Designing a minibinder against an Immunity protein 30 domain

The target is an Immunity protein 30 domain-containing protein from Shewanella, and the binder is a 94-residue minibinder. Immunity proteins commonly protect bacteria from toxins. The structures and binding effects described here are all computed estimates, and only experiments could confirm them.

Target sequence: MKLIEIVKGFPRQENVASFKQCIKGLTDEELLRLTIPLLDEIEGRARICLIKVLSTALKYESSFMVILDIGCRKKLVSEIGEWLKFLVPRIKLKEFVKLVNGYKEHDVEIVSIILYKLQFILDEEQLKKFE

Starting binder sequence: LNKEEKFVVKRLIQLLQYSYLDYKAAKSKEERKKVIDDFAVVYNKKANKHKDDEGIKDLFIKVFATYLLLYDEKKLKEFEKELKKIKELFKKLQ

This is the structural model for those sequences.
């Protein structure tokens, strides 16, 4: 069964279990290669469920940073909060600040959206680090 | 405004503005209510933390009054007008 067919059934527990079996033993690089295209092919609750599963299956900070960058660039105000909630705890805040600062030169709107959603996740002292 | 006050007010205005965008994008009355409730949680934390700052007290009051307009779908044009006034006031205070 193809991964896309499995993830289209997310968040059903049966589909999540099947997905976890399919990805057993994969490196972060392999997992990212297989799942990044799926992030564009599904949406809504299914996509959020895939992000949640990836947040526990991926191992390296660089992998979490790749997924975060994809989510941030979508600029979906209603959805980005869930991406941040699952992925920001997996990385050093200093590294996420660098990622967001990189957007400032190219897309002020994306930065505004991110900072808005971070107000629900971070305290005021943490938010000051993004100035 | 001093540097700390500018930071707080900027985040407060951003909270108000993007909560309005979330409110408009919501697909149900339940989702709109959640946006309203989530704003209140963050607003109250900020207002409590800065309750003794007389320099930004008026801006907090104006933001809260504007936020309350979201409880009435007929007042969204008024919300937009008040948001614009708050942004203009902030520009003048810098």
């Amino acid at each position: 069964m193809k991964l896309i067919e499995i993830v289209k059934g997310f968040p059903r527990q049966e589909n999540v279990a099947s997905f976890k079996q399919c990805i057993k033993g994969l490196t972060d690089e392999e997992l990212l290669r297989l799942t990044i295209p799926l992030l564009d092919e599904i949406e809504g609750r299914a996509r959020i469920c895939l992000i949640k599963v990836l947040s526990t299956a991926l191992k390296y900070e660089s992998s979490f940073m790749v997924i975060l960058d994809i989510g941030c660039r979508k600029k979906l105000v209603s959805e980005i909060g869930e991406w941040l909630k699952f992925l920001v705890p997996r990385i050093k805040l200093k590294e996420f600040v660098k990622l967001v600062n990189g957007y400032k030169e190219h897309d002020v709107e994306i930065v505004s959206i991110i900072l808005y959603k971070l107000q629900f996740i971070l305290d005021e002292e943490q938010l000051k680090k993004f100035e | 405004l001093n540097k700390e006050e500018k930071f707080v007010v900027k985040r407060l205005i951003q909270l108000l503005q993007y909560s309005y965008l979330d409110y408009k994008a919501a697909k149900s009355k339940e989702e709109r209510k959640k946006v309203i409730d989530d704003f209140a949680v963050v607003y109250n934390k900020k207002a409590n933390k800065h309750k003794d700052d007389e320099g930004i007290k008026d801006l907090f009051i104006k933001v809260f009054a504007t936020y309350l307009l979201l409880y009435d779908e007929k007042k969204l044009k008024e919300f937009e007008k008040e948001l614009k006034k708050i942004k203009e006031l902030f520009k003048k205070l810098q």

Where does the binder sit? The target's site is mostly helical, running from E109 to K128, with S78 beside it and V77 and E131 in loops. It mixes greasy and aromatic residues (I113, L115, Y116, F120, L127) with charged ones (K117, E124, K128, E131). Binder helix 1 supplies most of the contacts, from E4 to D22, and helix 2 adds D38, V42, K46, K49 and H50. Each design below changes the parent, meaning the best design so far, which at first is the starting binder.

1. Is predicted binding to the target diminished in the variant with D to N at position 22 and V to A at position 42? In the parent, D22 on helix 1 hydrogen-bonds to the target's Y116, packs against it and forms a salt bridge with K117, while V42 on helix 2 packs on F120. Yes, it is predicted to be strongly diminished, and the parent stays. The model gives no trustworthy placement for this variant, so its new contacts cannot be read. One likely factor is that N22 has no charge to offer K117, though V42 changes too.

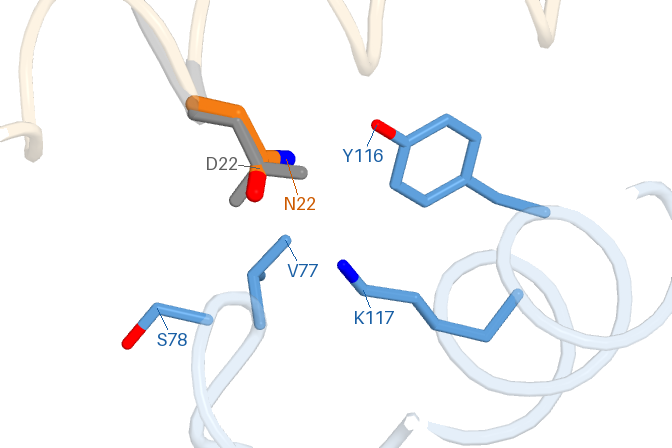
Close-up of D to N at position 22, laid onto the earlier design's pose, near target residues V77, S78, Y116 and K117 (old side chain gray, new one orange, target blue). Each close-up shows one of several predicted models, with close polar atoms joined by dashes; the discussion ignores those that don't recur across predictions.

2. If D to E at position 22 and K to E at position 46 went into the binder, would the modelled complex be more or less stable? D22 makes the Y116 and K117 contacts just described, and K46 on helix 2 hydrogen-bonds to the target's Q119. Much less stable, by prediction, so the parent is kept. Again the modelled placement is too uncertain to interpret. E22 keeps its negative charge, whereas E46 reverses one close to the target's acidic E124, so repulsion there may contribute.

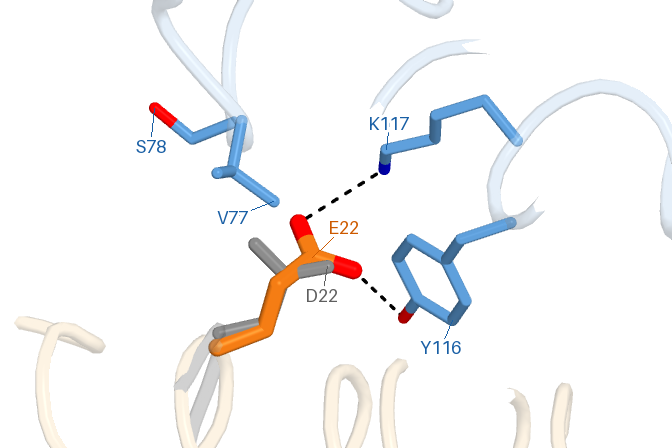
Close-up of D to E at position 22, near target residues V77, S78, Y116 and K117.

3. Is a design with L to Q at position 59 and A to P at position 65 predicted to bind the target less well than the parent? Both residues sit in helix 3, and neither has a steady contact with the target. No, it is predicted to bind about as well, and the parent is retained. The new residues do not reach the target either, which probably explains the small effect. The one difference at the interface is that F7 no longer packs on E124.

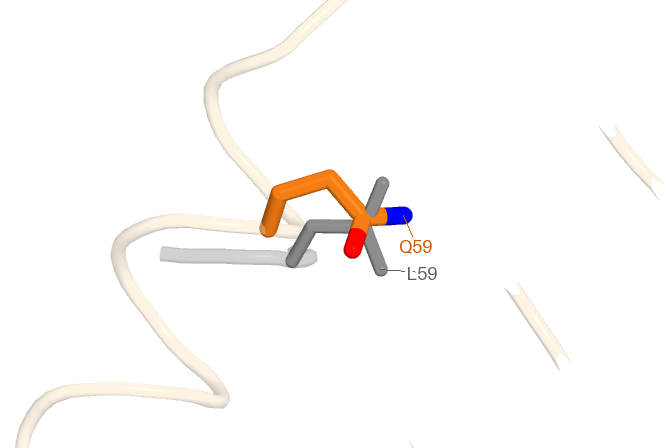
Close-up of L to Q at position 59, where no target residue is close enough to be drawn.

4. Is predicted binding diminished when helix 1 takes four mutations, F to V at position 7, Q to Y at position 14, S to M at position 19 and D to I at position 22? F7 packs on E124, L127, K128 and E131; Q14 hydrogen-bonds to the backbone of S112 and Y116 and packs on L115 and Y116; S19 hydrogen-bonds to Y116; D22 holds Y116 and K117. Yes, the model expects a large loss, and the parent stands. No reliable pose emerges. I22 can neither hydrogen-bond through its side chain nor pair with K117, a plausible part of the loss among four changes.

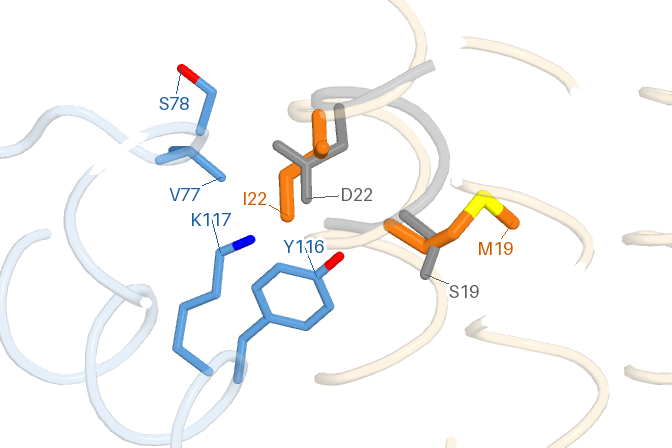
Close-up of D to I at position 22 and S to M at position 19, laid onto the earlier design's pose, near V77, S78, Y116 and K117 of the target.

5. If F to K at position 7, Q to I at position 14, Y to F at position 18 and K to E at position 34 went in together, would the modelled complex be more or less stable? F7 and Q14 contact the target as before, Y18 packs on V77, S112, I113 and Y116, and K34 on helix 2 has no steady contact. Less stable, the model predicts, so the parent remains. K7 only grazes K128, F130 and E131, I14 keeps its packing but loses its hydrogen bonds, and F18 no longer reaches V77. E4 also loses its salt bridge with K128. Placing K7 near the like-charged K128 may be part of the problem.

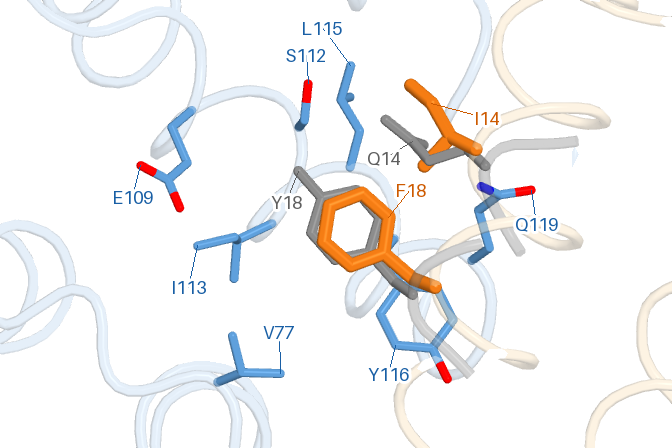
Close-up of Q to I at position 14 and Y to F at position 18, near target residues V77, E109, S112, I113, L115, Y116 and Q119.

6. Is a design with F to W at position 7, Q to N at position 14, D to E at position 22 and D to N at position 53 predicted to bind less well than the parent? F7, Q14 and D22 hold the contacts already described, and D53 lies in a loop away from the target. No, it is predicted to bind better, and it becomes the new parent. W7 packs on the same four residues as F7. N14 keeps its bonds to the backbone of S112 and Y116 and adds one to Q119, while E22 keeps Y116 and K117 and also packs on V77. The extra contacts at 14 and 22 may help, but the four mutations are not tested apart.

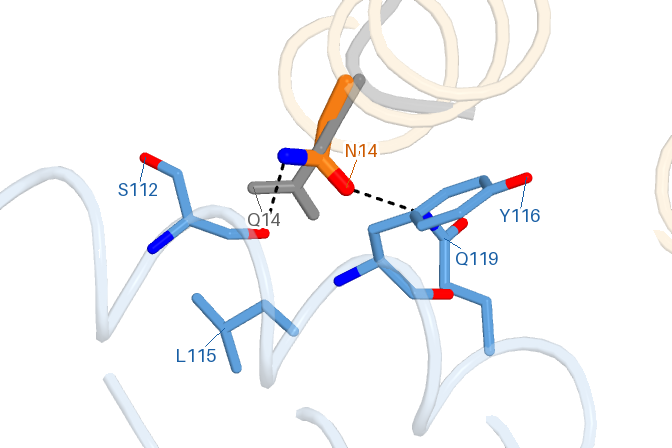
Close-up of Q to N at position 14, near target residues S112, L115, Y116 and Q119.

7. Is predicted binding diminished by E to D at position 4, R to M at position 11, K to I at position 46 and K to N at position 49? E4 pairs with K128; R11 packs on L115 and Q119 and hydrogen-bonds to Q119 through its own backbone; K46 hydrogen-bonds to Q119; K49 pairs with and packs on E124. No, it is predicted to be about unchanged, and the parent is kept. M11 retains every R11 contact, including the backbone bond, which does not depend on the side chain. D4 loses K128 and sits near the like-charged E131, I46 scarcely meets Q119, and N49 swaps its salt bridge for a hydrogen bond. Gains and losses elsewhere may roughly cancel.

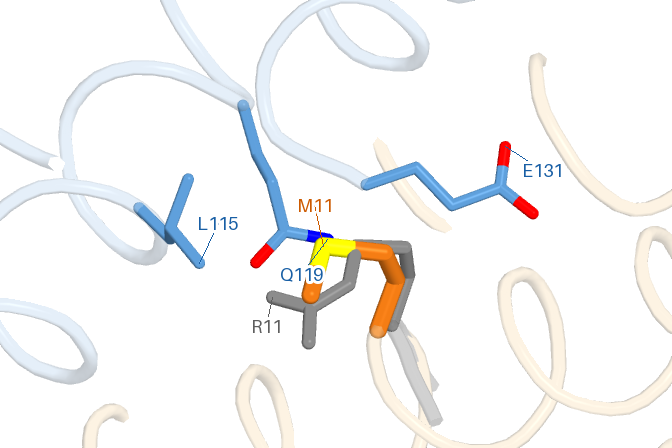
Close-up of R to M at position 11, near target residues L115, Q119 and E131.

8. If R to L at position 11 and L to F at position 15 went into the binder, would the modelled complex be more or less stable? R11 contacts L115 and Q119, and L15, also on helix 1, packs on Y116 and F120. Much less stable, by prediction, so the parent stays. The whole modelled pose shifts. L11 touches only L115, F15 trades F120 for L115 and Q119, and W7 loses E124 and L127 while E4 loses K128. The larger F15 may not fit the space L15 fills, although L11 could share the blame.

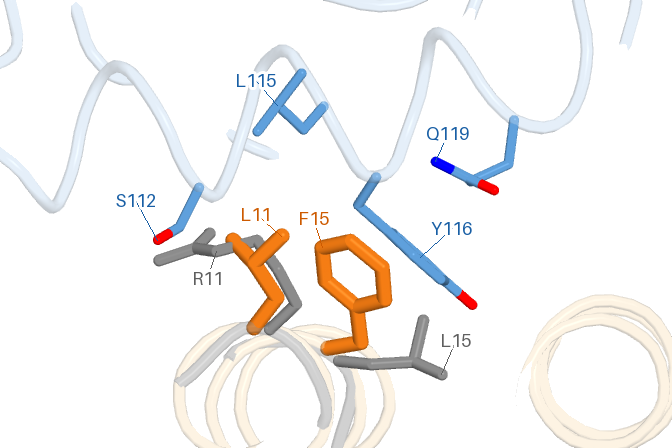
Close-up of L to F at position 15 and R to L at position 11, with the old binder laid onto the new pose, near S112, L115, Y116 and Q119 of the target.

9. Is a design with K to Y at position 46 and H to R at position 50 predicted to bind less well than the parent? Both residues are on helix 2: K46 hydrogen-bonds to Q119, and H50 hydrogen-bonds to and packs on E124. No, it is predicted to bind better, and it replaces the parent. Y46 keeps the Q119 hydrogen bond and also packs on that residue. R50 forms a salt bridge with E124, despite lying near the like-charged K128, and E22 gains a hydrogen bond to S78. The new charge pairing with E124 is a reasonable explanation, though Y46 arrives with it.

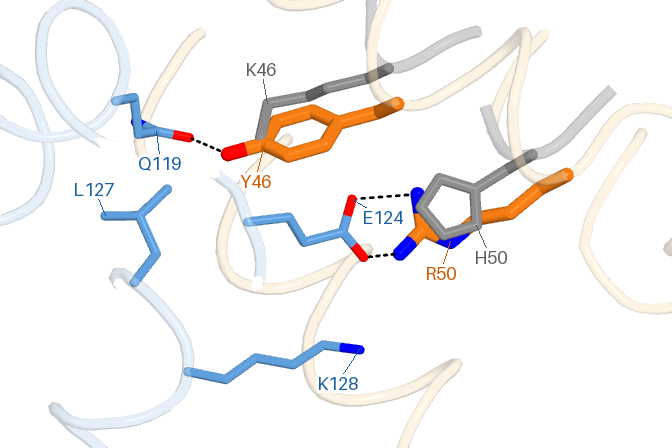
Close-up of K to Y at position 46 and H to R at position 50, near target residues Q119, E124, L127 and K128.

10. Is predicted binding diminished when E goes back to D at position 22 and D becomes Y at position 38? E22 packs on V77 and Y116, hydrogen-bonds to S78 and Y116 and pairs with K117; D38 on helix 2 packs on F120. Yes, diminished, according to the model, and the parent stays. D22 keeps Y116 and K117 but loses the hydrogen bond to S78, perhaps because its side chain is shorter. Y38 still packs on F120, while L15 loses that residue. The contacts do not show which mutation costs more.

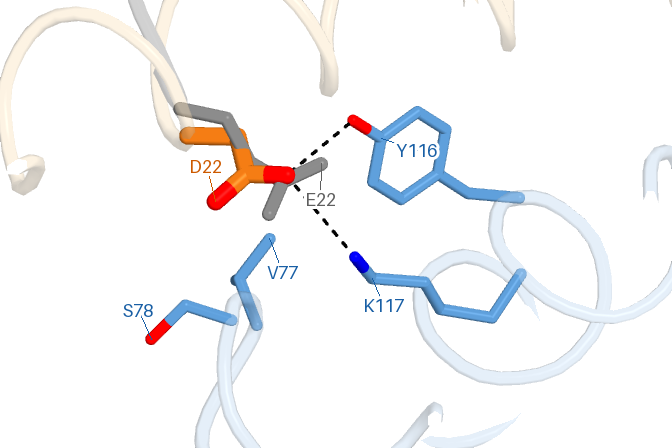
Close-up of E to D at position 22, near target residues V77, S78, Y116 and K117.

11. If K to M at position 3, L to I at position 15, Y to I at position 18 and Y to F at position 46 went in, would the modelled complex be more or less stable? K3 only brushes E131, L15 packs on Y116 and F120, Y18 packs on V77, S112, I113 and Y116, and Y46 bonds to and packs on Q119. Much less stable, the model predicts, so the parent is kept. M3 has no steady contact, I15 trades F120 for Q119, I18 loses V77, and F46 turns to E124. F46 lacks the hydroxyl of tyrosine, which may explain the missing hydrogen bond to Q119.

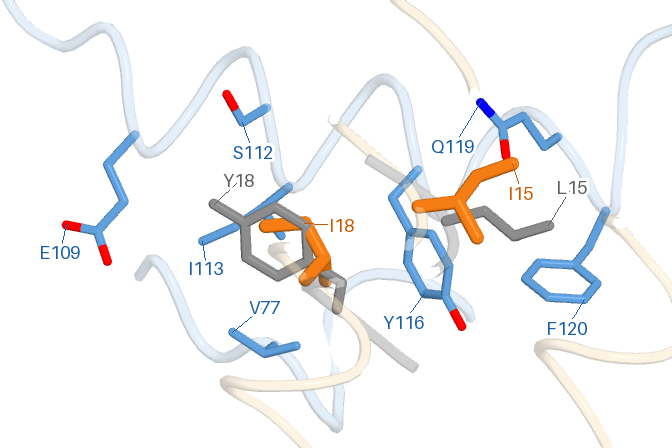
Close-up of Y to I at position 18 and L to I at position 15, near target residues V77, E109, S112, I113, Y116, Q119 and F120.

12. Is a design with K to R at position 3, E to D at position 4, E to M at position 22 and K to R at position 49 predicted to bind less well than the parent? K3 brushes E131, E4 pairs with K128, E22 holds V77, S78, Y116 and K117, and K49 pairs with E124. Yes, far less well, by prediction, and the parent remains. D4 and R49 both keep their salt bridges. M22 still packs on V77, S78 and Y116 but loses its hydrogen bonds and its pairing with K117. That lost polarity and charge is the likeliest reason visible in the contacts.

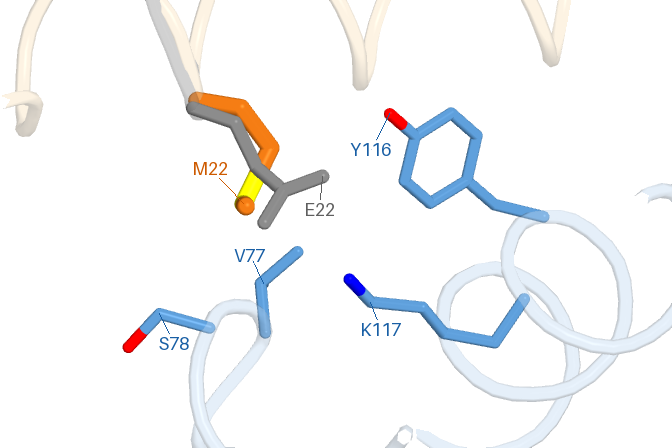
Close-up of E to M at position 22, near target residues V77, S78, Y116 and K117.

13. Is predicted binding diminished by K to R at position 3, E to T at position 22, V to E at position 42 and Y to K at position 46? K3 hardly meets the target, E22 and Y46 contact it as in the parent, and V42 packs on Q119 and F120. Yes, strongly diminished in the prediction, so the parent stays. The model finds no dependable placement. E42 would set a charge against the aromatic F120, and T22 has none for K117; either could matter.

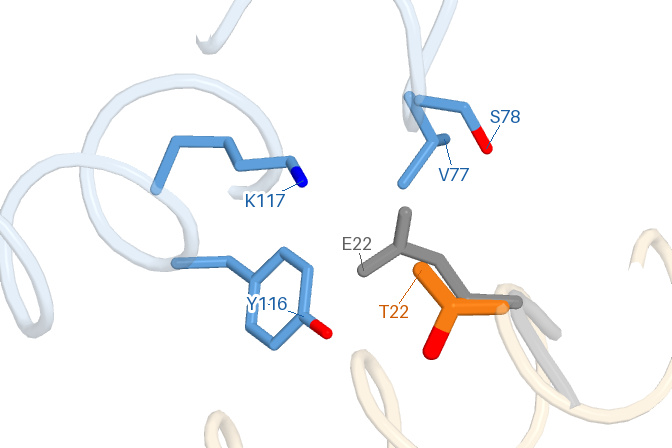
Close-up of E to T at position 22, laid onto the earlier design's pose, near target residues V77, S78, Y116 and K117.

14. If R to H at position 11, Y to L at position 18, S to L at position 19 and E to Q at position 22 went in, would the modelled complex be more or less stable? R11 packs on L115 and Q119, Y18 on V77, S112, I113 and Y116; S19 hydrogen-bonds to Y116, and E22 makes its usual contacts. Much less stable, by prediction, and the parent is kept. H11 hydrogen-bonds to Q119, L18 loses V77 and I113, L19 just grazes Y116, and Q22 only packs on Y116. N14 also loses its bonds to the target's backbone. Without a charge, Q22 cannot replace the salt bridge to K117, one probable cost among several.

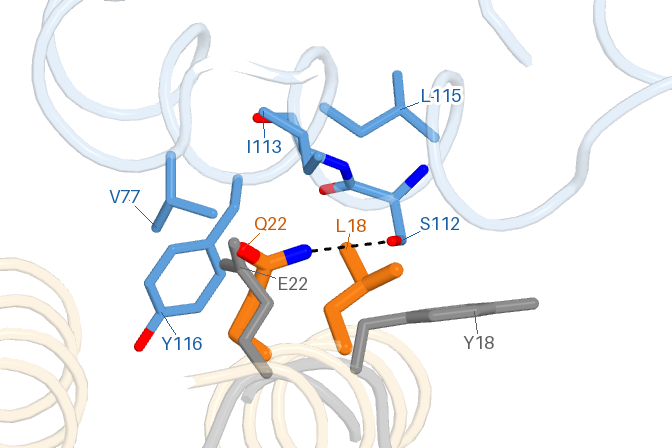
Close-up of E to Q at position 22 and Y to L at position 18, with the old binder laid onto the new pose, near V77, S112, I113, L115 and Y116 of the target.

15. Is a design with K to Y at position 3, N to Y at position 14, V to S at position 42 and R to M at position 50 predicted to bind less well than the parent? K3 brushes E131; N14 bonds to Q119 and the backbone of S112 and Y116; V42 packs on Q119 and F120; R50 pairs with E124. Yes, far less well, the model predicts, so the parent stands. No pose is clear enough to show new contacts. M50 cannot form a salt bridge with E124, and the bulkier Y14 may crowd the space N14 occupies.

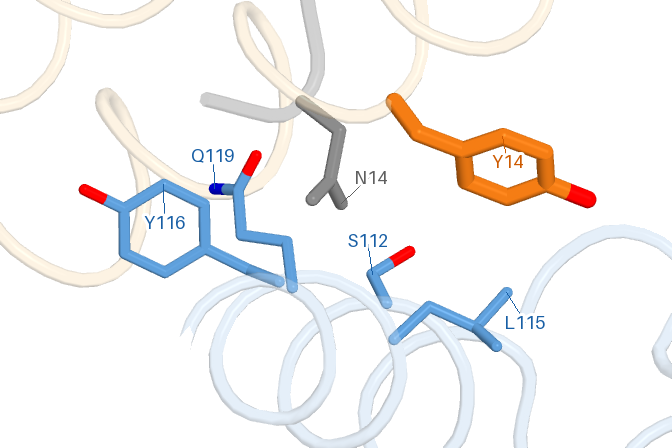
Close-up of N to Y at position 14, near target residues S112, L115, Y116 and Q119.

16. Is predicted binding diminished by L to A at position 15 and E to L at position 22? L15 packs on Y116 and F120, and E22 combines packing with hydrogen bonds and a salt bridge. Yes, the predicted loss is large, and the parent stays. The small A15 reaches only Y116. L22 packs on V77, S78 and Y116 yet has no polar contact, and W7 shifts from E124, L127 and K128 toward L115 and F130. Packing alone apparently does not make up for the lost charge at 22, though A15 may add to the damage.

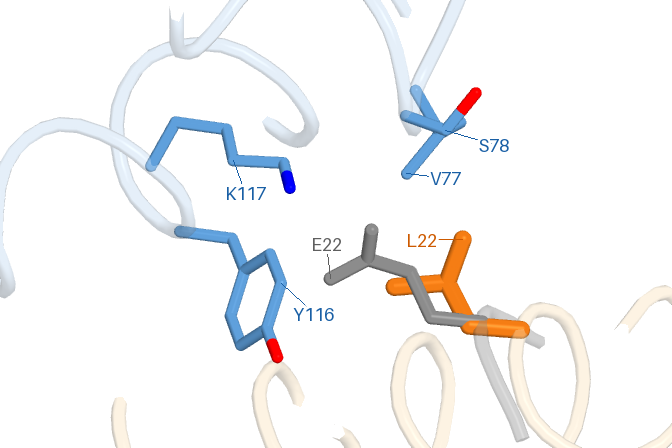
Close-up of E to L at position 22, near target residues V77, S78, Y116 and K117.

17. If R to K at position 11 and Y to E at position 18 went into the binder, would the modelled complex be more or less stable? R11 packs on L115 and Q119, and Y18 on V77, S112, I113 and Y116. Much less stable, in the model's estimate, so the parent is kept. The placement is not reliable enough to read. E18 would bring a charge to a spot lined by the greasy V77 and I113, which is a likely penalty, while K11 keeps the positive charge of arginine.

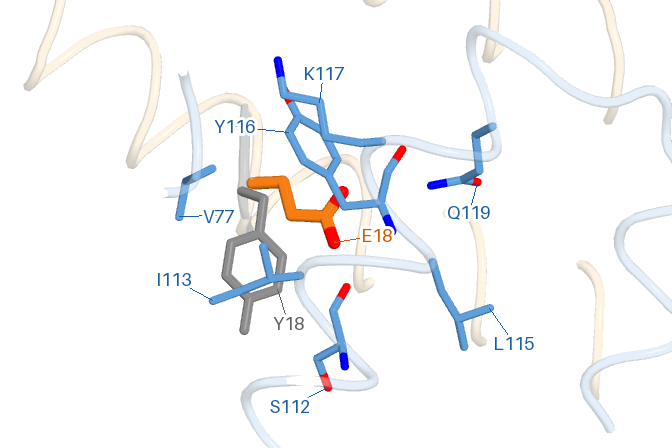
Close-up of Y to E at position 18, laid onto the earlier design's pose, near target residues V77, S112, I113, L115, Y116, K117 and Q119.

18. Is a design with E to W at position 4, N to W at position 14, L to N at position 15 and Y to A at position 46 predicted to bind less well than the parent? E4 pairs with K128, N14 bonds to Q119 and the backbone of S112 and Y116, L15 packs on Y116 and F120, and Y46 holds Q119. Yes, far less well, by prediction, and the parent remains. No trustworthy pose results. W4 gives up the charge that pairs with K128, and N15 puts a polar group where a greasy one packs, so several losses probably combine.

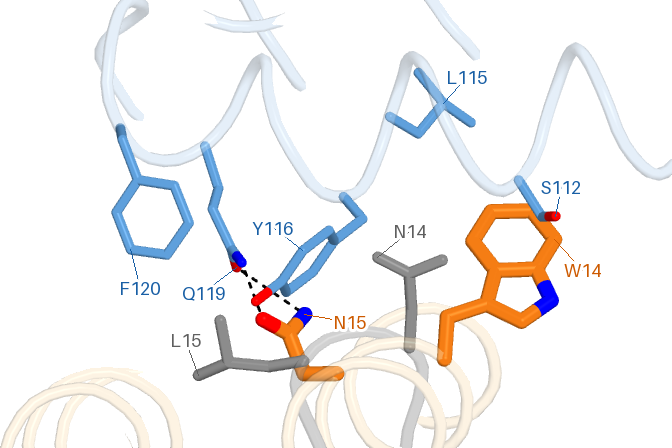
Close-up of N to W at position 14 and L to N at position 15, near target residues S112, L115, Y116, Q119 and F120.

19. Is predicted binding diminished by R to Q at position 11, E to L at position 22, D to G at position 38 and Y to F at position 46? R11 packs on L115 and Q119, E22 makes its mixed contacts, D38 packs on F120, and Y46 bonds to and packs on Q119. Yes, strongly diminished, the model predicts, and the parent stays. Q11 and G38 make only marginal contact, L22 packs on V77 and Y116 without any polar bond, and F46 packs on E124 instead of Q119. N14 loses its bonds to the target's backbone as well. The lost charge at 22 is again a plausible contributor.

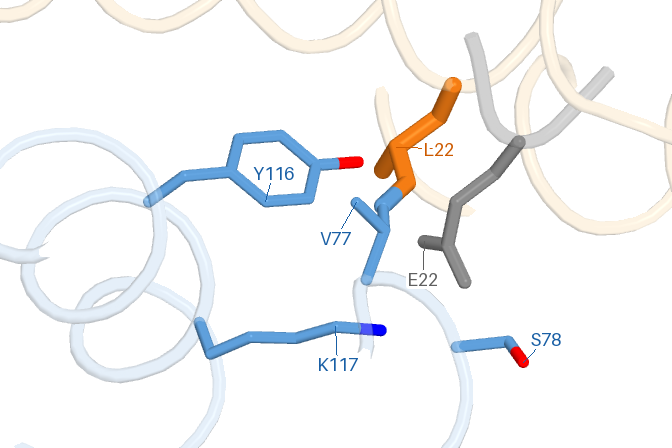
Close-up of E to L at position 22, near target residues V77, S78, Y116 and K117.

Which design is best overall? It is the one from the ninth question, carrying W7, N14, E22, Y46, R50 and N53, and it is predicted to bind far better than the starting binder.

Final binder sequence: LNKEEKWVVKRLINLLQYSYLEYKAAKSKEERKKVIDDFAVVYNKYANKRKDNEGIKDLFIKVFATYLLLYDEKKLKEFEKELKKIKELFKKLQ

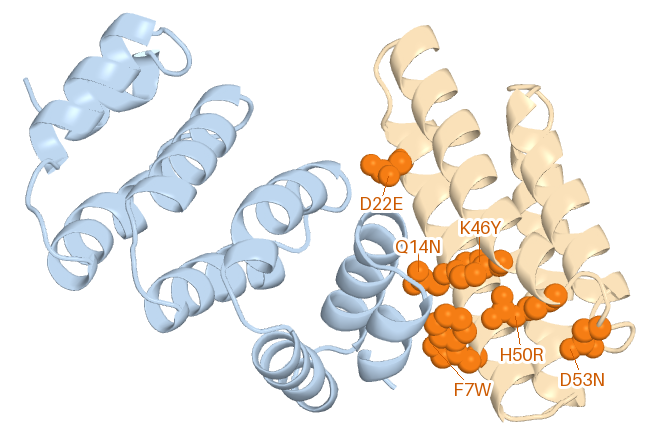
The whole final complex, with the target pale blue, the binder pale orange and the side chains that differ from the start as orange spheres.

What does this target want from a binder? The predictions favor an acid at position 22, facing K117, Y116 and S78. E22 is in the best design, D22 is workable, and every uncharged replacement appears in a design predicted to be much weaker, always alongside other mutations. At 14, a small polar residue suits the exposed backbone of S112 and Y116; I, Y and W all appear in designs with weaker predicted binding. At 15 and 18, L and Y look worth keeping against Y116 and its neighbors, since no replacement tried there comes with a predicted gain.

At position 7, a large aromatic side chain fits the patch from E124 to E131 better than V or K appears to. On helix 2, Y46 next to Q119 and positive charges at 49 and 50 facing E124 belong to the best design, although N49 is tolerated in one combination. V42 is best left greasy against F120. Position 11 is less clear: M is tolerated once, while L, H, K and Q occur only in designs predicted to be much weaker. The main things to avoid are removing the charge at 22, adding an acid near E124 or F120, and placing bulk at 14. Because nearly all these mutations were tested in groups, each lesson is a predicted tendency, not a proven rule.